The target is an acyl carrier protein from Gammaproteobacteria, or possibly one domain of it. The site is a largely helical surface and a neighbouring loop, with hydrophobic side chains bordered by acidic ones. The binder is a nanobody, numbered sequentially along its chain rather than by an antibody scheme.

Target sequence: MNYSEEIKAYICKELAPDVSPEILPNDCNLLKTGVIDSLSLVRLVAWLENEYDIPTGDLEIAPADFSSVISINEFINKHSAVMA

Starting nanobody: QVQLVESGGRLVQTGGSLRLSCAASGDVSSIYLEGWFRQAPGKEREFVAAIARSDGSTYYADSVAGRFTISRDNAKNTVALQMNSLKPEDTAIYYCAALTQNSRGLYSLYWGQGTQVTVSS

A model of the two together, with the target as the first chain:
């Protein structure tokens, strides 16, 4: 499944309101460019758990998993109970 | 592994005050960020407040800024949320959360079981 539109919408509305979804590339490194910071990472993980039923308490999450919209989408597809 | 136990939730009247506490145990040295989220019936879990382990910086949702204060007691490994000027809209289950980072740089997010806060008119 491709969740990129939902991921961008959340990031740009809730975490980085100065960034428009139209200009955010799917491969943009979110942590290195400063689009998200460590608090935003907590909020994003909490949102993913709630929206996609991912049991994040059982997982170790690499910084690379949140490095881009593409990486987050791959994380969702790998760990979501819906698409196993 | 980190365990989180919330306490202090109860029924209070509008305009009242309440203090929540979250006790952390286990591998507490790995905690990077601690905070509080809340979930009202029929709503998604929302961010309330956070405190960073490294420098003690605090962060608040706009809906609670100026009314709630997060603080940390390093000696007791507890985080508290002081809630003042409570409104019926603050009624929710309040969850403590901790973000940890291990020696490999991997993150984990832990949640407590939740404590119910009810604000009556």
């Amino acid at each position: 499944m491709n969740y990129s539109e939902e991921i961008k919408a959340y990031i740009c509305k809730e975490l980085a309101p100065d960034v428009s979804p139209e200009i955010l590339p799917n491969d943009c490194n979110l942590l290195k460019t400063g689009v998200i910071d460590s608090l935003s990472l907590v909020r994003l993980v909490a949102w993913l758990e709630n929206e996609y039923d991912i049991p994040t308490g059982d997982l170790e999450i690499a910084p690379a998993d949140f490095s881009s919209v593409i990486s987050i989408n791959e994380f969702i597809n790998k760990h979501s109970a819906v698409m196993a | 592994q980190v365990q989180l136990v919330e306490s202090g939730g109860r029924l209070v009247q509008t305009g009242g005050s309440l203090r929540l506490s979250c006790a952390a145990s286990g591998d507490v040295s790995s905690i990077y960020l601690e905070g509080w989220f809340r979930q009202a019936p029929g709503k998604e879990r929302e961010f309330v407040a956070a405190i960073a382990r490294s420098d003690g910086s605090t962060y608040y949702a706009d809906s609670v800024a100026g009314r709630f204060t997060i603080s940390r007691d390093n000696a007791k490994n507890t985080v508290a949320l002081q809630m003042n000027s409570l409104k019926p809209e603050d009624t929710a289950i309040y969850y403590c959360a901790a973000l940890t980072q291990n020696s490999r740089g991997l993150y984990s997010l832990y949640w407590g079981q939740g404590t119910q806060v009810t604000v009556s008119s």

Every structure and binding effect described here is a computed prediction, not a measurement. Initially, the nanobody's CDR3 lies along the target's Leu59 to Pro63, while CDR1, CDR2 and framework residues cover the helical face from Ser38 to Asn50. Each step edits the best design so far.

## Step 1: Ala52Asp

Scoring of Ala52Asp in CDR2 places it about level with the starting design in predicted binding. Neither side chain makes steady contact with the target, so the added charge has no evident partner.

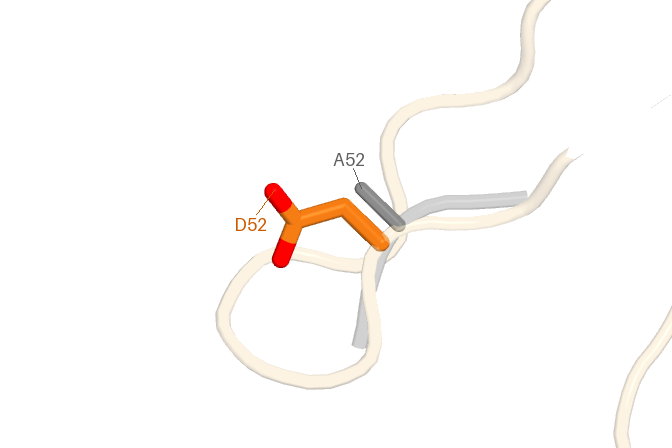
Ala52Asp, with no target residue near enough to draw; close-ups show the old side chain gray, the new one orange and target residues blue. The close-ups each come from a single predicted structure, whose polar contacts are dashed; some don't hold up in repeat predictions, and the text doesn't count them.

## Step 2: Glu34Asp

With Glu34Asp in CDR1, the binder is predicted to roughly match the starting design. Neither acid touches the target steadily. Elsewhere, the binder's Arg104 gains a salt bridge to the target's Glu60, without apparent benefit.

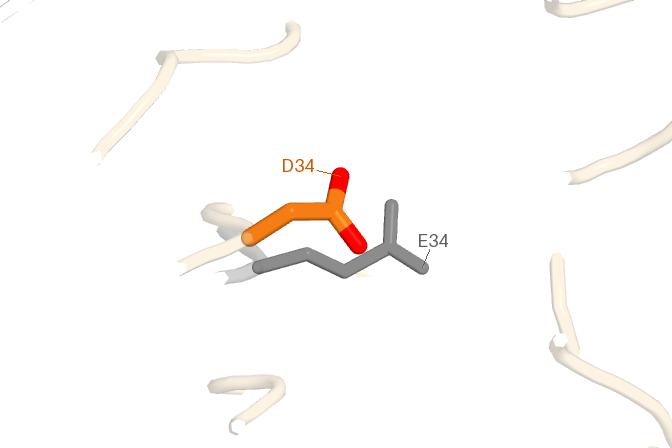
Glu34Asp, with no target residue close enough to show.

## Step 3: Tyr59Leu/Leu106Arg/Ser108Asp/Leu109Asn

This variant's computed affinity is far lower than the starting design's, and it has no reliable pose. The original residues rest against the target's Leu39, the Leu59–Ala62 loop and Val45. Replacing two CDR3 leucines with polar residues plausibly spoils that fit, but no edit can be singled out.

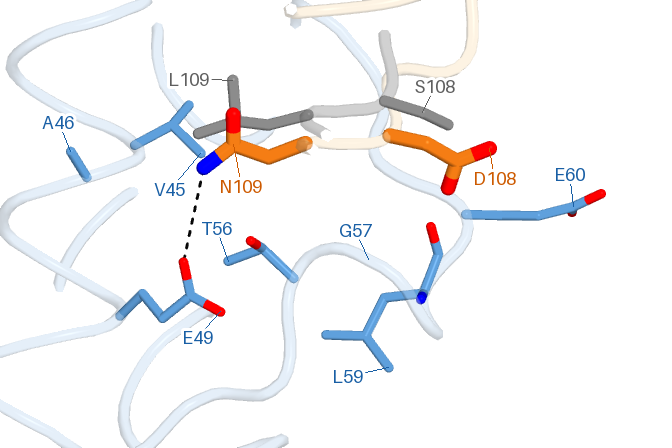
Leu109Asn and Ser108Asp, with target residues including Val45, Glu49, Leu59 and Glu60.

## Step 4: Ser108Gln

Modelling puts Ser108Gln in CDR3 about level with the starting design. Serine hydrogen-bonds to the target's backbone at Leu59, while the longer glutamine does so at Gly57, apparently an even trade. The Arg104 salt bridge appears again.

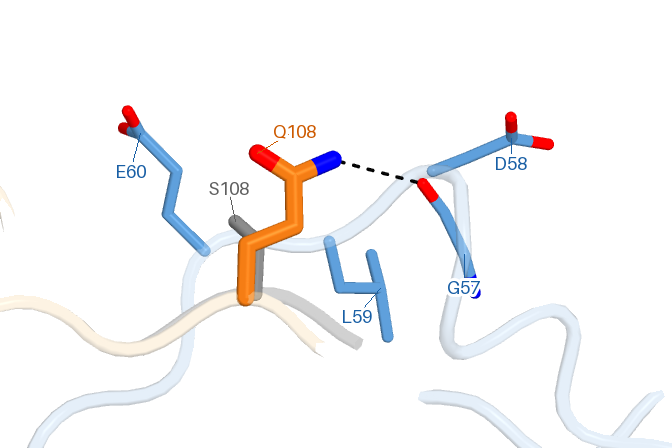
Ser108Gln beside the target's Gly57 to Glu60.

## Step 5: Leu33Val

With Leu33Val in CDR1, the binder is predicted to far outperform the starting design, and it becomes the best design so far. Leucine contacts the target's Leu39 and Val42, whereas valine sits against Ser38 and Val42.

The binder's Ala52 now reaches the target's Leu39, Leu109 reaches Ala46, and Arg104 pairs with Glu60. Framework residues Phe37 and Phe47 lose their contacts with the target's Val42 and Leu39, respectively. The shorter side chain may let the whole face settle more favorably.

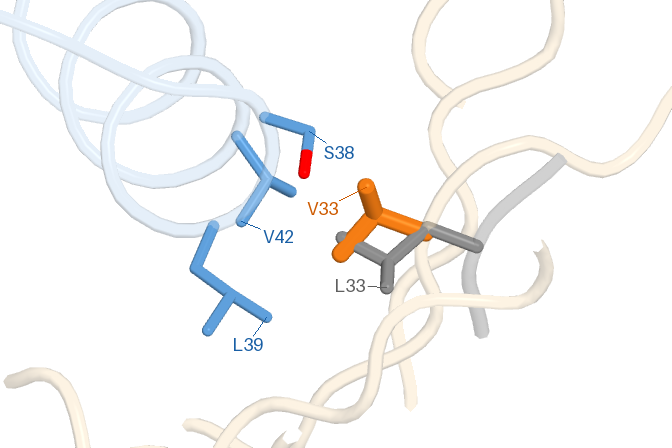
Leu33Val with the target's Ser38, Leu39 and Val42.

## Step 6: Tyr32Lys

The Tyr32Lys variant's expected affinity is about that of the best design so far. This CDR1 tyrosine leans on the target's Ser38, while lysine finds no steady partner, suggesting that the contact contributes little.

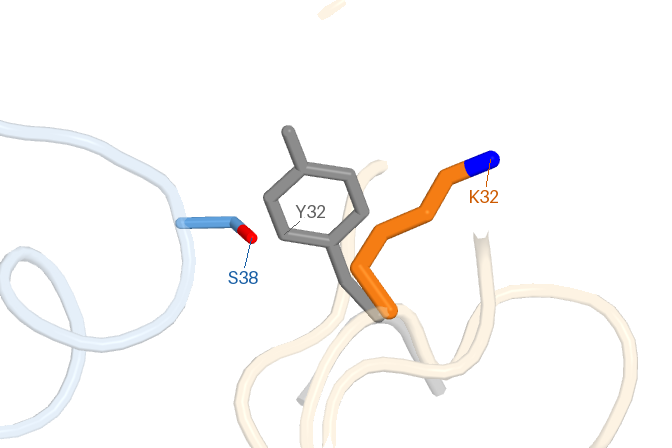
Tyr32Lys near the target's Ser38.

## Step 7: Leu109Val

Scoring of Leu109Val in CDR3 places it far below the best design so far in predicted binding. Leucine spans the target's Val45 and Ala46, but valine reaches only Val45, and the binder's Trp111 loses its hydrogen bond to the target's Glu49. New contacts from the binder's Phe37 and Tyr59 do not compensate. Leucine's reach seems to matter.

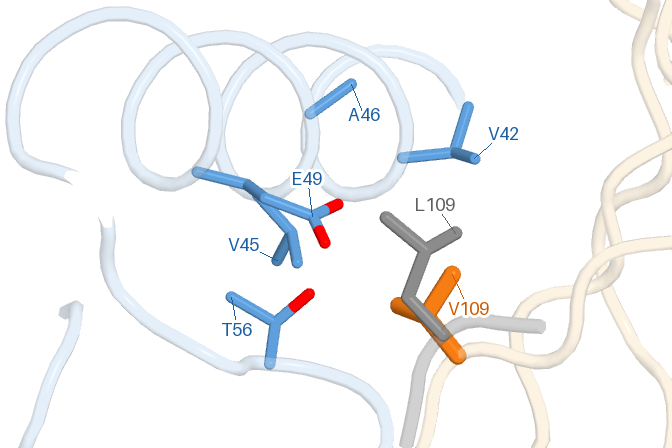
Leu109Val with target residues including Val45, Ala46 and Glu49.

## Step 8: Leu99Thr

With Leu99Thr in CDR3, the binder is computed to fall far short of the best design so far. Leucine nestles among the target's Leu41, Val42 and Val45, while threonine only grazes Val42. A short, polar side chain probably leaves this hydrophobic patch poorly covered.

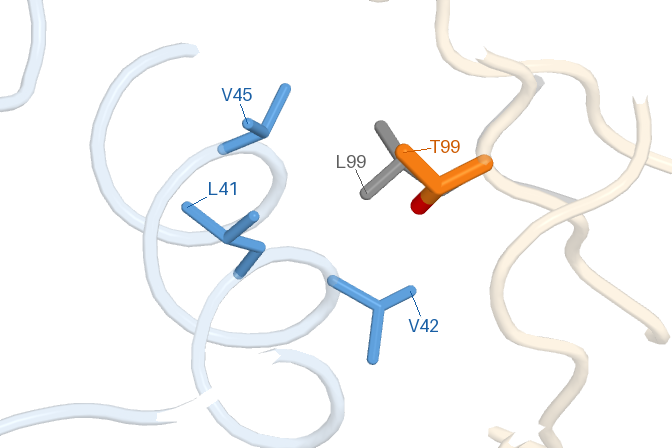
Leu99Thr against the target's Leu41, Val42 and Val45.

## Step 9: Asn102His

The Asn102His variant's predicted affinity is much lower than that of the best design so far. This CDR3 asparagine hydrogen-bonds to the target's Glu60, which histidine hardly reaches. The binder's Arg104 also loses its salt bridge to that glutamate, so the ring may disturb both interactions.

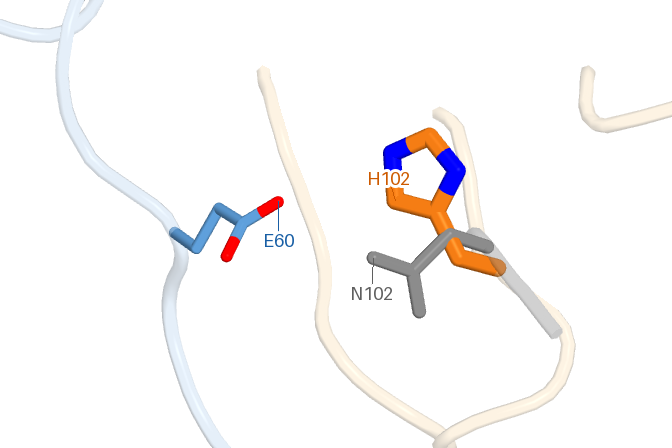
Asn102His beside the target's Glu60.

## Step 10: Asn102Phe

Modelling places Asn102Phe far below the best design so far. Phenylalanine's ring cannot donate a hydrogen bond and only brushes the target's Glu60. The Arg104 salt bridge goes again, as does the contact of the binder's Leu106 with the target's Ile61. Both rings tried suggest that this position needs a compact donor.

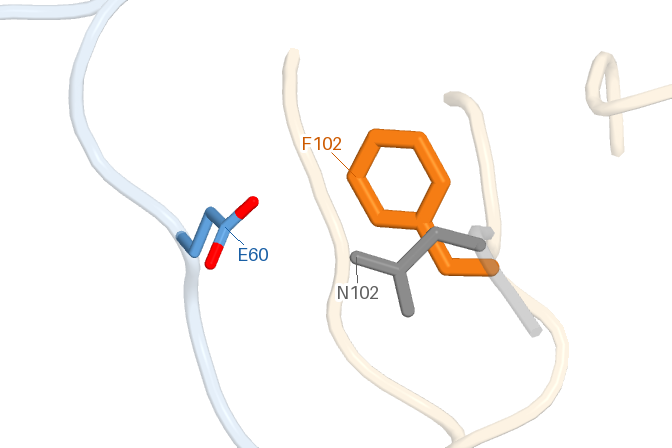
Asn102Phe beside the target's Glu60.

## Step 11: Val33Thr

With Val33Thr, the binder is expected to roughly match the best design so far, which keeps valine. Threonine retains the target's Val42, touches Leu39, and replaces packing against Ser38 with a hydrogen bond to its backbone. The shared small, branched shape seems to count for more than polarity.

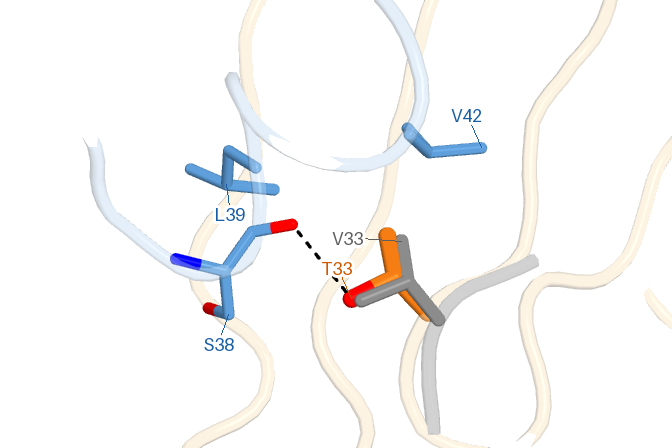
Val33Thr with the target's Ser38, Leu39 and Val42.

## Step 12: Leu99Glu/Gly105Ser/Tyr107Asn/Ser108Asp

This CDR3 variant's computed affinity is far below that of the best design so far, and its placement is uncertain. The edits remove Leu99 and Tyr107, which both contact the target's Leu41, and add two acids facing an already acidic protein. Lost packing and repulsion are both plausible causes, though they cannot be separated.

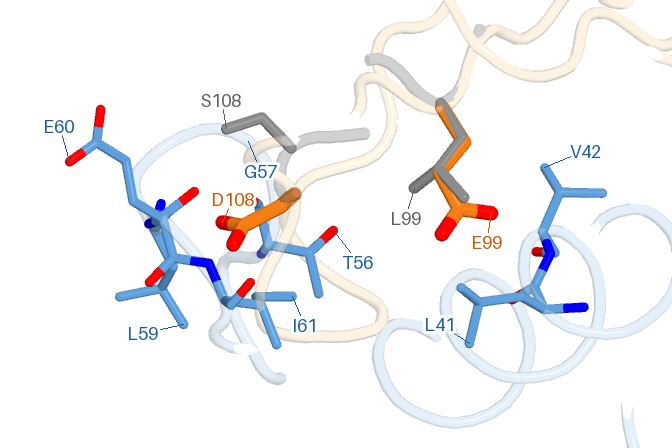
Leu99Glu and Ser108Asp laid onto the earlier pose, with target residues including Leu41, Val42, Leu59 and Glu60.

## Step 13: Tyr107Phe

Scoring of Tyr107Phe in CDR3 predicts binding about level with the best design so far. Both rings lie against the target's Leu41 and Pro63, and the main-chain hydrogen bond with Ile61 persists. The hydroxyl appears dispensable.

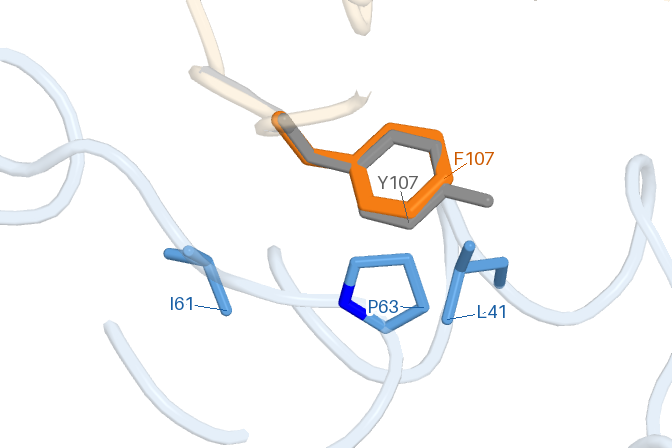
Tyr107Phe with the target's Leu41, Ile61 and Pro63.

## Step 14: Ala50Trp/Gly105Leu/Leu106His/Tyr107Asn

With these edits, the binder is predicted to do far worse than the best design so far, and no dependable pose emerges. Ala50 and Gly105 only skim the target, so bulky replacements may crowd it. Leu106 and Tyr107, which cover the target's Glu60–Pro63 stretch, both become more polar. Individual effects remain unknown.

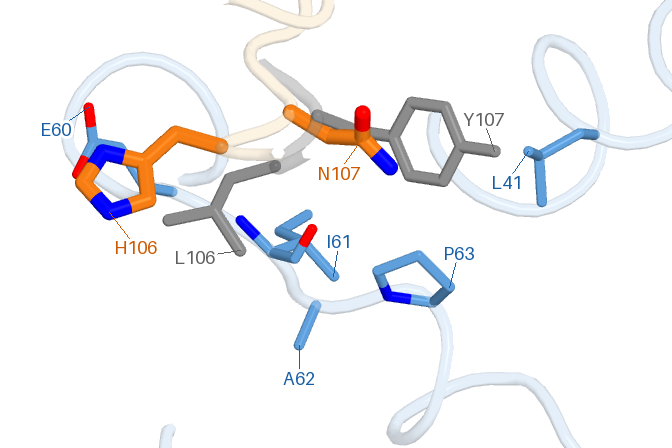
Tyr107Asn and Leu106His laid onto the earlier pose, with the target's Leu41 and Glu60 to Pro63.

## Step 15: Ser30Asp/Ala52Asp/Asp55Ser/Ser108Thr

This variant's predicted affinity is higher than that of the best design so far, and all four edits are carried forward. Binder positions 30 and 55 have no steady contact before or after. Asp52 trades alanine's packing on the target's Leu39 for a hydrogen bond to Ser38. Thr108 keeps the bond to the target's Leu59 backbone and adds contact with Gly57.

Ala52Asp makes no steady contact in step 1, before Leu33Val, so its role may depend on its neighbours. No single edit can be credited.

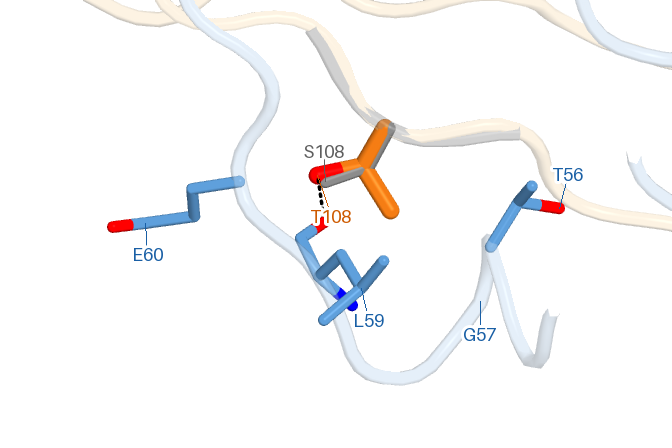
Ser108Thr with the target's Thr56, Gly57, Leu59 and Glu60.

## Step 16: Leu109Thr

Modelling ranks Leu109Thr far below the best design so far. Threonine keeps the target's Val45 and gains hydrogen bonds to Thr56 and the Gly57 backbone, but loses Ala46. The binder's Leu106 and Thr108 also lose packing against the target's Ile61 and Gly57. As with valine, the shorter side chain seems unable to replace leucine's coverage.

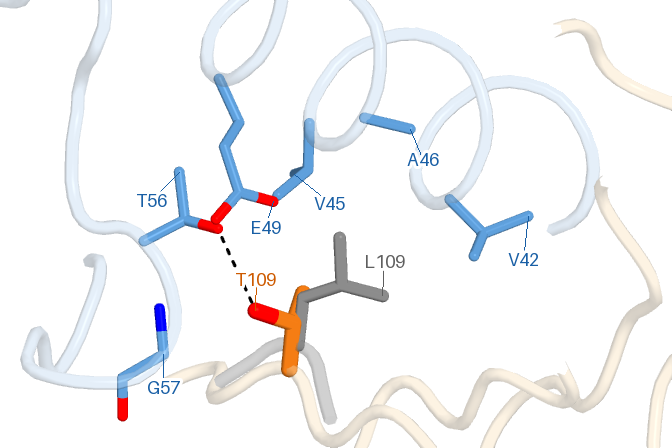
Leu109Thr with target residues including Val45, Ala46, Thr56 and Gly57.

## Step 17: Tyr59Arg

With Tyr59Arg in CDR2, the binder is predicted to outperform the best design so far, and the edit is kept. Arginine preserves tyrosine's contact with the target's Leu39 and adds a salt bridge to Asp37. Its long hydrocarbon stem and charged tip likely suit this border between hydrophobic and acidic surface.

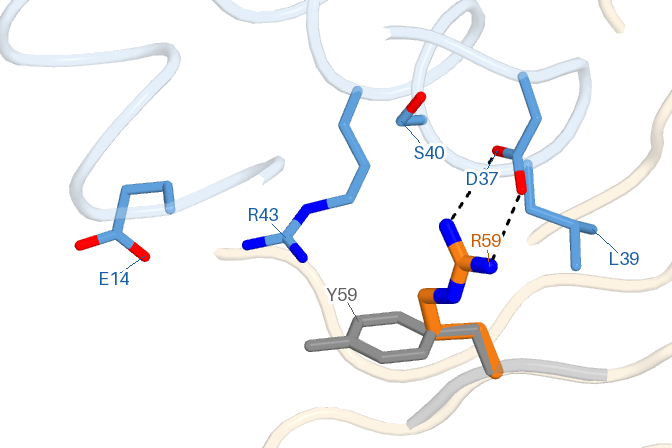
Tyr59Arg with target residues including Asp37, Leu39 and Arg43.

## The resulting design

The best design overall carries Ser30Asp/Leu33Val/Ala52Asp/Asp55Ser/Tyr59Arg/Ser108Thr. It is predicted to bind far better than the starting nanobody, with a confidently modelled interface.

Final sequence: QVQLVESGGRLVQTGGSLRLSCAASGDVSDIYVEGWFRQAPGKEREFVAAIDRSSGSTRYADSVAGRFTISRDNAKNTVALQMNSLKPEDTAIYYCAALTQNSRGLYTLYWGQGTQVTVSS

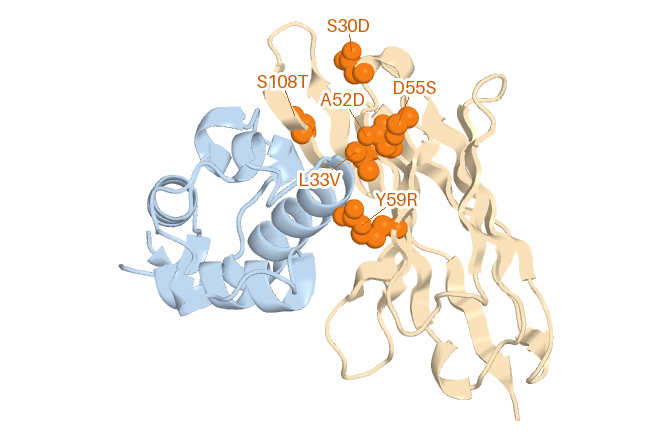
The final complex, with the target pale blue, the binder pale orange and side chains that differ from the start as orange spheres.

## What this target wants

The predictions favor hydrophobic CDR3 side chains over the target's Leu41, Val42, Val45, Ala46 and Pro63: leucines at binder positions 99 and 109, and tyrosine or phenylalanine at 107. At binder position 33, they prefer a small, branched valine or threonine to leucine.

Around that core, they favor polar partners for the target's acids, namely Asn102 for Glu60, supported by Arg104, and Arg59 for Asp37. The binder's Asp52 and Thr108 hydrogen-bond to the target's Ser38 and Leu59 backbone, although their separate worth is unresolved.

The predictions disfavor shortening the binder's Leu99 or Leu109, even in exchange for hydrogen bonds, putting a ring at position 102, and replacing several CDR3 contact residues with polar or charged ones at once.